Client: The target is a bacterial antibiotic biosynthesis monooxygenase: MLVLVVSLKVKSEMRAKFLEAAEDDSTCSVRDEPGCLRFDVVQDQADPNHFFFYEVYRDEAALEAHRKTPHYPRWRQAAEVCLAEPSQVTRSVSVFPRAYR

The starting binder is this nanobody: QVQLVESGGGLVQAGGSLRLSCAASGFSGDIDADAWYRQAPGKEREWVAAIFGLGNVIKYADSVKGRFTISRDNAKNTVYLQMNSLKPEDTAVYYCYVEDDYQYWGQGTQVTVSA

In silico complex, binder last:
């Protein structure tokens, strides 16, 4: 599996808008993309303006398909407004579990 | 093959100016963000400035607001960081960062600000 581990820092005044956009991206990706297996949004307990996305795609083609969905431009537009700095992406491969449910 | 090449670093006296350049090549898609980061000895890399999209949104770290200006020349695929009113605490290796489908880092350019 192709995994994106994304660190996101938001402007405090934009946190509510960020969460609306993050929910939209997460929900639409899992619902509408056969190749998106997981899209978790979690918040750093030490910094309420620091979030992580944990995104799991079947392969590279699935990630390319994600970026061509109608909801991806909505997320990118919101990110331009809500993020305090560019997101940091660690591109990974899944090691365990061996089978992704 | 994507490449980022920084230039323009050097030694400058406090209160001086430098202009950093980052020439980009080999991109196959739209660029989502351009940014500058810096890392002082013994410290974590920190964000300095960013341009999102084709220059629609520009953001700065609080420590550099009003002194640094990020800009992009799309015809040359080059991002600039104009650094004015430099302080000794601005001394660091400065890294160019570009994001499209992937994230890319330059090799770094040293900026040293003497008191």
């Amino acid at each position: 599996m192709l995994v994106l581990v994304v660190s996101l820092k938001v402007k405090s005044e934009m946190r509510a808008k960020f969460l609306e956009a993050a929910e939209d991206d997460s929900t639409c990706s899992v619902r509408d993309e056969p190749g998106c297996l997981r899209f978790d949004v979690v918040q750093d307990q030490a910094d309420p303006n620091h979030f992580f996305f944990y995104e799991v795609y079947r392969d590279e083609a699935a990630l390319e398909a994600h970026r061509k969905t109608p909801h991806y431009p909505r997320w990118r537009q919101a990110a331009e407004v809500c993020l305090a700095e560019p997101s940091q992406v660690t591109r990974s491969v899944s090691v365990f579990p061996r089978a992704y449910r | 093959q994507v490449q980022l090449v920084e230039s323009g670093g050097g030694l400058v006296q406090a209160g001086g100016s430098l202009r950093l350049s980052c020439a980009a090549s080999g991109f196959s898609g739209d660029i989502d963000a351009d940014a500058w980061y810096r890392q002082a000895p013994g410290k974590e890399r920190e964000w300095v400035a960013a341009i999102f999209g084709l220059g629609n949104v520009i953001k700065y770290a609080d420590s550099v607001k009003g002194r640094f200006t990020i800009s992009r020349d799309n015809a040359k695929n080059t991002v600039y960081l104009q650094m004015n009113s430099l302080k000794p605490e601005d001394t660091a290796v400065y890294y160019c960062y570009v994001e499209d489908d992937y994230q890319y880092w330059g090799q770094g350019t040293q900026v040293t600000v003497s008191a």

What is the site like?

Consultant: It spans helical residues, including L63, R67, R76 and E80, a loop from L83 to S87, and a strand from Q88 to R91, so the target mixes charges with nonpolar surface. Numbering runs sequentially along each chain, without an antibody scheme. Every structure and binding effect here is inferred by computation rather than measured. Each mutant is compared with the reference, the best design so far. Initially that is the starting nanobody, which has no reliable placement on the target.

Client: What does F52→Y + D101→T do, in CDR2 and CDR3?

Consultant: It is a predicted loss. The pair adds a hydroxyl to one side chain and removes a negative charge from another. Neither design has a dependable pose, so contacts cannot say which edit is responsible.

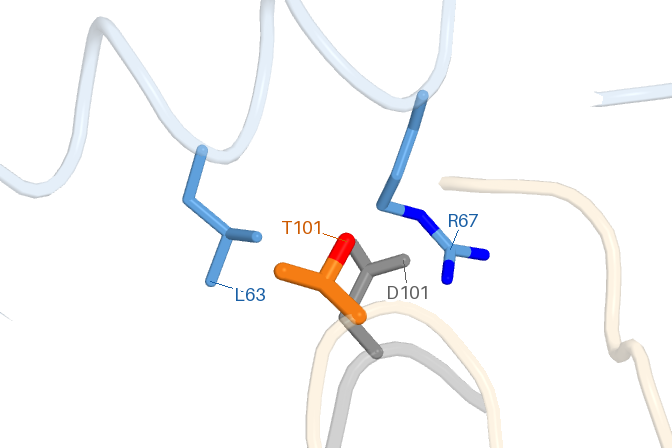
Binder edit D101→T near target L63 and R67, with the old side chain gray, the new one orange and target residues blue. Dashes in these pictures mark polar contacts in a single prediction; a bond that most other predictions lack is treated as absent in the text.

Client: And A35→F, in CDR1?

Consultant: That is computed to be unfavorable. A ring in place of a methyl group might crowd its neighbors, but the binding geometry is too uncertain to tell.

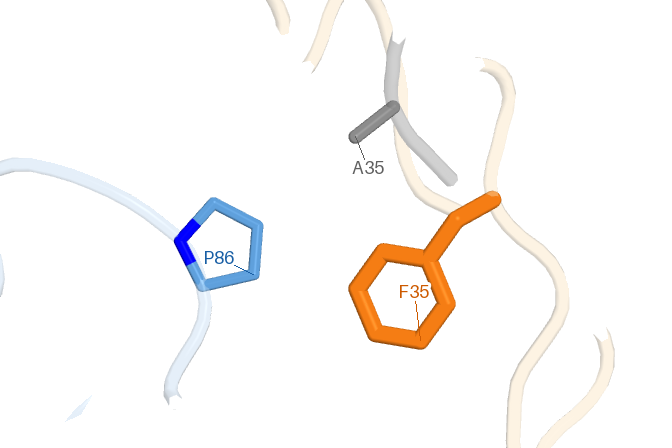
Binder edit A35→F with target P86.

Client: What about Q103→I, in CDR3?

Consultant: It is predicted to weaken binding. A polar amide becomes a branched hydrocarbon, with no trustworthy contacts before or after to explain the result.

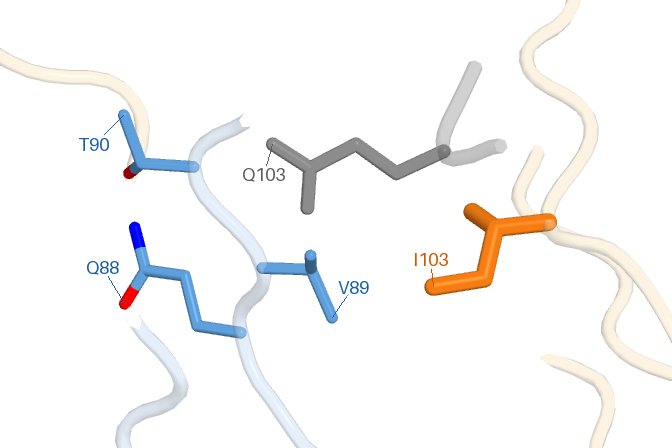
Binder edit Q103→I with target Q88, V89 and T90.

Client: How does F52→M fare?

Consultant: It is predicted to be damaging. Methionine keeps this CDR2 position nonpolar but gives up the flat, rigid ring. The nanobody's placement remains unresolved.

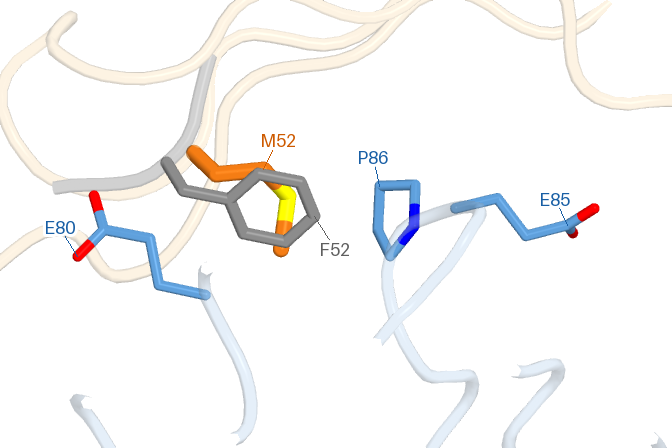
Binder edit F52→M with target E80, E85 and P86.

Client: And V57→G, also in CDR2?

Consultant: It is predicted to be tolerated, with no real change. Removing the side chain leaves the pose unsettled, and the starting design remains the reference.

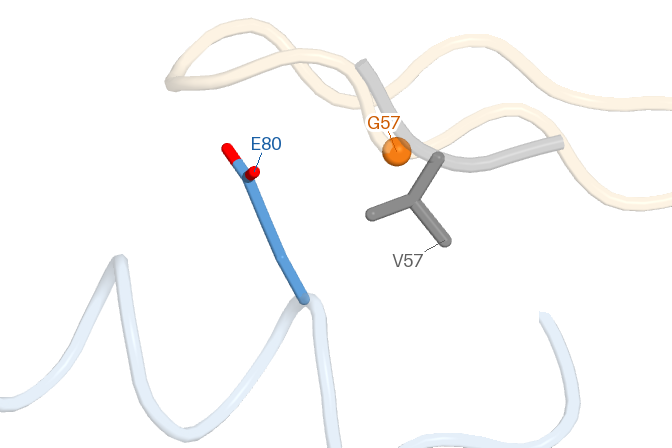
Binder edit V57→G with target E80.

Client: What does D101→T do alone?

Consultant: It is a predicted gain and becomes the reference. A credible pose now appears: binder T101 rests against target L63 and R67, hydrogen-bonds to R67 and makes a backbone hydrogen bond with R91. Threonine offers a methyl group and a hydroxyl, which plausibly suit this partly nonpolar spot better than a charge that is costly to bury. This also points to F52→Y as the liability in the earlier pair.

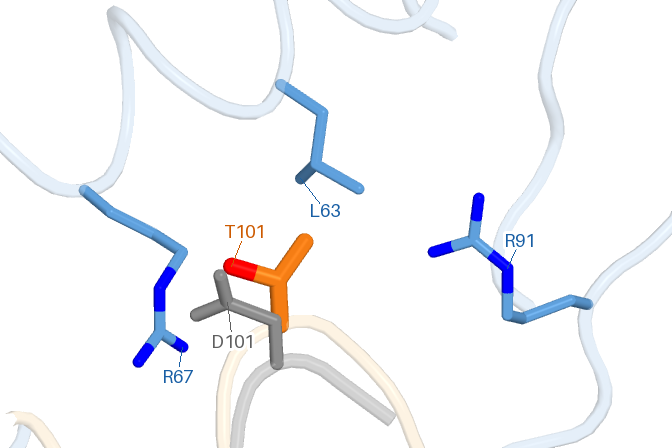
Binder edit D101→T with target L63, R67 and R91.

Client: What about L54→Y, in CDR2?

Consultant: It is computed to be neutral and is not kept. Binder L54 lies against target R76 and has a backbone hydrogen bond with E80, whereas the tyrosine finds no lasting contact. Those leucine contacts apparently contribute little in this background.

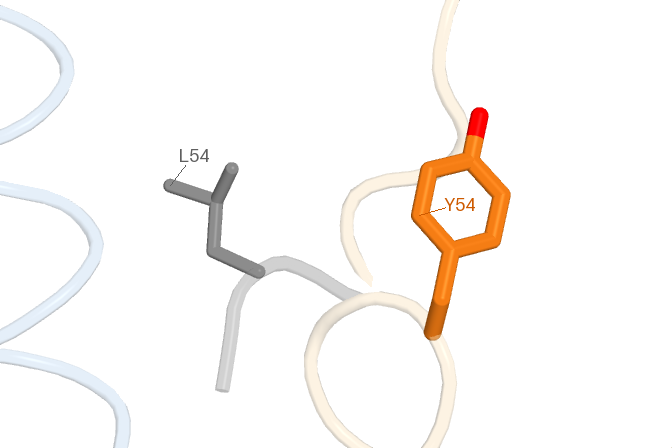
Binder edit L54→Y, with the old binder overlaid on the new pose and no target residue close enough to draw.

Client: And Y102→L, in CDR3?

Consultant: That is a large predicted loss. Binder Y102 hydrogen-bonds to target E60 and packs against E60 and R91. With leucine, the nanobody can no longer be placed reliably. Leucine may be a poor fit because it keeps bulk beside charged residues while offering them nothing polar.

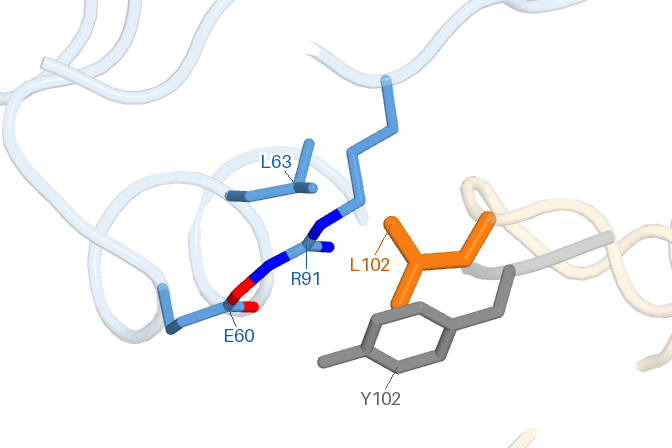
Binder edit Y102→L with target E60, L63 and R91.

Client: How does F52→S fare?

Consultant: It is predicted to weaken binding greatly. The binder's ring lies against target E80 and P86, and with serine the pose becomes uncertain. A small polar side chain probably cannot cover the proline ring and the glutamate's carbon stem.

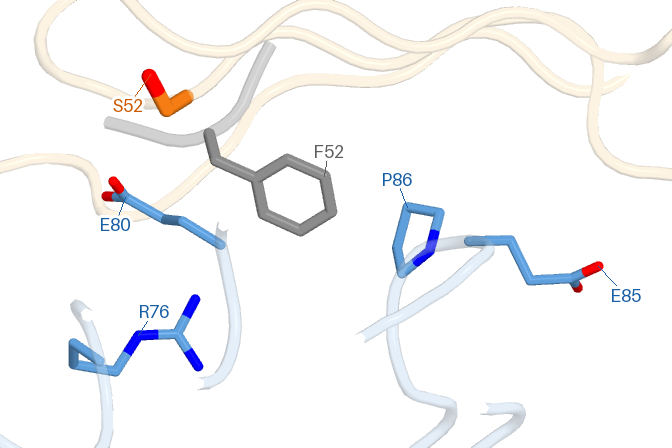
Binder edit F52→S, overlaid on the earlier design's pose, with target R76, E80, E85 and P86.

Client: What does Y102→G do?

Consultant: It is a large predicted gain, and joins T101 in the reference. Glycine gives up the tyrosine's bond to target E60 and only grazes V89 and R91. Elsewhere, binder A33 gains packing with target P86, binder F52 reaches target L83, and framework Y37 hydrogen-bonds to target E85, although binder T101 loses its hydrogen bond to target R67.

Glycine's small size or flexibility may let the nanobody settle more closely. On that reading, tyrosine partly pays for its bulk with a hydrogen bond, leucine does not, and glycine avoids the cost.

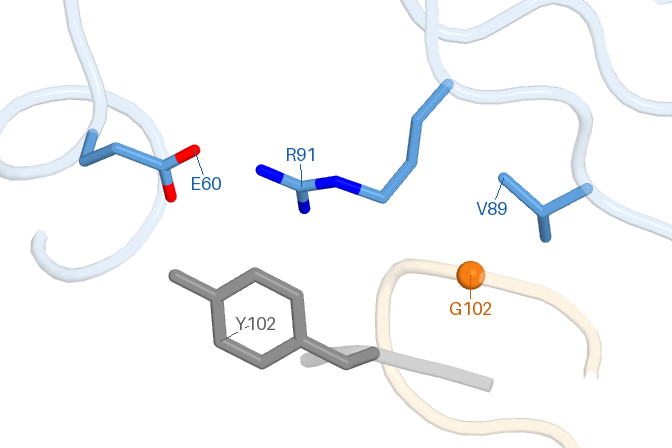
Binder edit Y102→G with target E60, V89 and R91.

Client: And D30→P, in CDR1?

Consultant: It is predicted to be tolerated, without benefit, so the reference stands. Either residue makes a backbone hydrogen bond with target R67, suggesting the side chain matters little. Binder D32 loses its backbone bond with target R76, and binder F52 its contact with target L83, at no evident net cost.

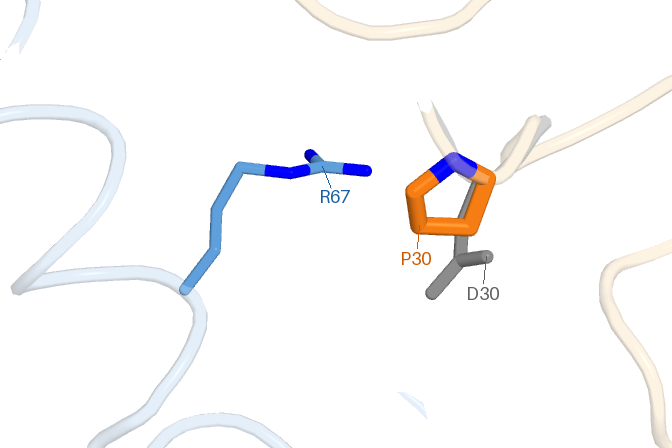
Binder edit D30→P with target R67.

Client: What about F52→Y + G53→I, in CDR2?

Consultant: The pair is computed to be neutral and is not carried forward. Tyrosine keeps the ring's packing with target E80 and P86 but loses L83 and E85. Isoleucine merely brushes target E80, where glycine has a backbone hydrogen bond. Other contacts are traded too: binder E99 gains a salt bridge with target R76, for instance, while binder A33 leaves target P86. These changes may cancel, and the two edits' effects cannot be separated.

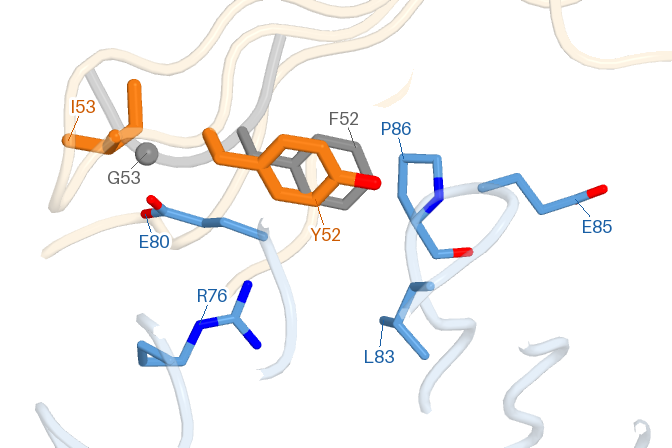
Binder edits F52→Y + G53→I with target R76, E80, L83, E85 and P86.

Client: And L54→Y + G55→S, in the same loop?

Consultant: This mutant is predicted to be advantageous, and both edits enter the reference. Beforehand, neither position has a persistent target contact. Now binder Y54 lies along target P73, R76 and Q77 and makes a backbone hydrogen bond with E80. Binder S55 bonds to target E80 through both backbone and side chain. Binder Y37 loses its bond to target E85, and binder V57 its packing with target E80.

A broad ring on the helix and a hydroxyl beside a carboxylate make chemical sense. The lone L54→Y mutant lacks G102, however, so its neutral result does not show that serine deserves the credit.

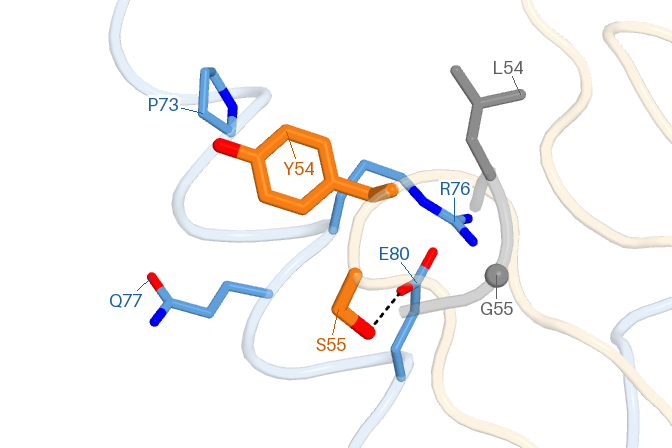
Binder edits L54→Y + G55→S, with the old binder overlaid on the new pose, beside target P73, R76, Q77 and E80.

Client: How does D100→Q fare, in CDR3?

Consultant: It is computed to be unfavorable. Aspartate makes glancing contact with target R67, and glutamine has no steady partner. CDR2 gains some packing with target E80 and E85, but binder K59 loses its bond to the backbone of target V81. These contacts do not clearly explain the loss.

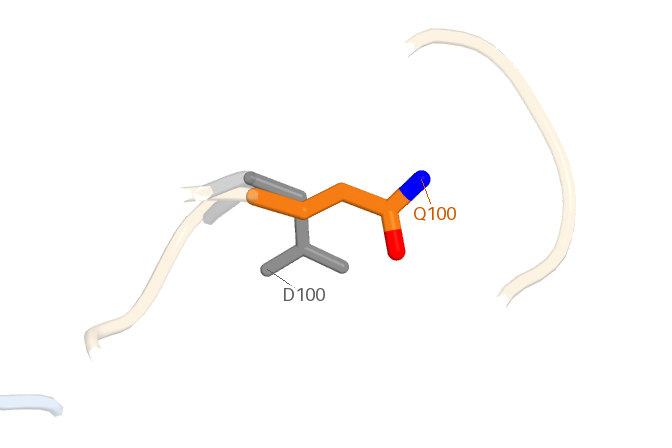
Binder edit D100→Q, with no target residue near enough to draw.

Client: What does A35→T + F52→L do?

Consultant: It is predicted to be severely damaging. Binder A35 lightly touches target P86, and threonine loses even that. Leucine at 52 keeps target E80 but drops L83 and P86. Binder A33 and Y97 also come away from target P86, while new contacts form with target Y72, R67 and R91. Uncovering the proline is a likely cause, though neither edit can be blamed alone.

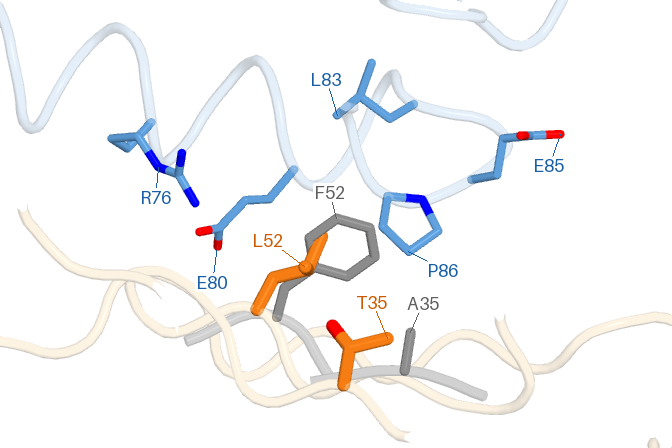
Binder edits A35→T + F52→L with target R76, E80, L83, E85 and P86.

Client: And D100→L?

Consultant: Predicted binding is essentially unchanged, and the reference keeps aspartate. The light touch on target R67 becomes a backbone hydrogen bond, and further bonds appear with target Y72, S87 and V89, without a net gain. Since leucine is also uncharged, loss of charge alone is unlikely to explain the glutamine result.

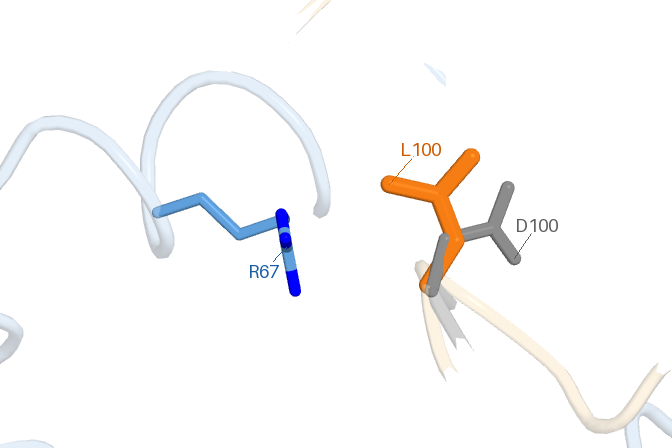
Binder edit D100→L with target R67.

Client: What about K59→Y, in CDR2?

Consultant: It is computed to be strongly unfavorable. Although binder K59 sits near the like charge of target K11, it hydrogen-bonds to the backbone of target E80, V81 and L83. With tyrosine, no convincing pose remains. Lysine's ammonium group probably caps the exposed carbonyls at the helix end, which a single hydroxyl cannot match.

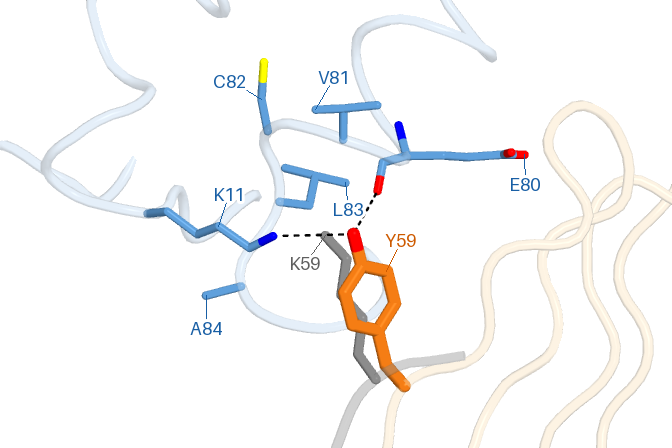
Binder edit K59→Y with target K11 and E80 through A84.

Client: And D32→R + A50→L, in CDR1 and CDR2?

Consultant: The result is a large predicted loss. Binder D32 forms salt bridges with target R67 and R76, whereas arginine scarcely reaches R76. Leucine extends position 50's packing from target P86 to E85 as well. Binder A33 and F52 lose target P86, although binder Y37 gains it and CDR3 adds polar contacts. Charge repulsion and crowding at the proline are both plausible, and this pair cannot distinguish them.

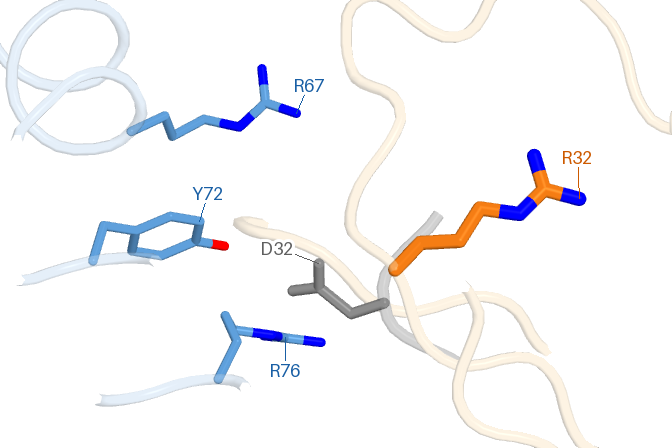
Binder edit D32→R with target R67, Y72 and R76.

Client: Which design is best overall?

Consultant: The one carrying L54→Y + G55→S + D101→T + Y102→G. It is a large predicted gain over the start, with a confidently modelled interface. Its sequence is: QVQLVESGGGLVQAGGSLRLSCAASGFSGDIDADAWYRQAPGKEREWVAAIFGYSNVIKYADSVKGRFTISRDNAKNTVYLQMNSLKPEDTAVYYCYVEDTGQYWGQGTQVTVSA

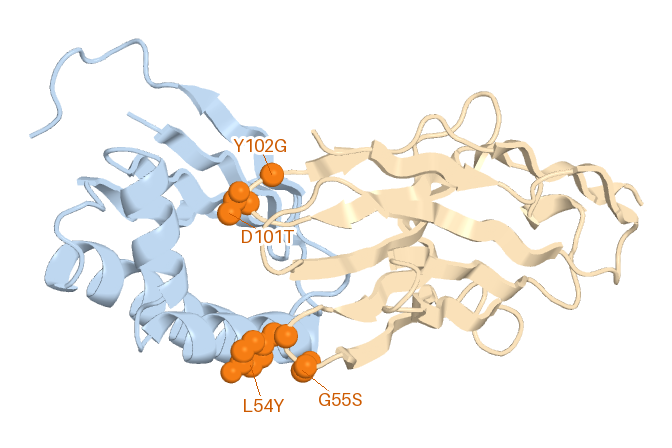
The whole final complex, with the target pale blue, the binder pale orange and side chains that differ from the start as orange spheres.

Client: So what does this target want from a binder?

Consultant: The predictions favor a snug nonpolar cover over target P86, made by the binder's small A33 and A50 and aromatic W47, F52 and Y97. Along the helices, they favor an acid at binder position 32 for target R67 and R76, and the Y54 and S55 pair for packing and bonding from target P73 to E80. Lysine at binder position 59 serves the exposed backbone at the helix end.

In CDR3, they favor threonine at 101 against target L63 and R67, followed by glycine at 102. The binder's E99, T101 and Q103 then hydrogen-bond to target S87, V89 and R91, respectively.

They argue against replacing the binder's F52 ring with a nonaromatic side chain, and against tyrosine at 59, glutamine at 100 or leucine at 102. More tentatively, since the evidence comes from a paired edit, they discourage a positive charge at 32 together with extra bulk at 50.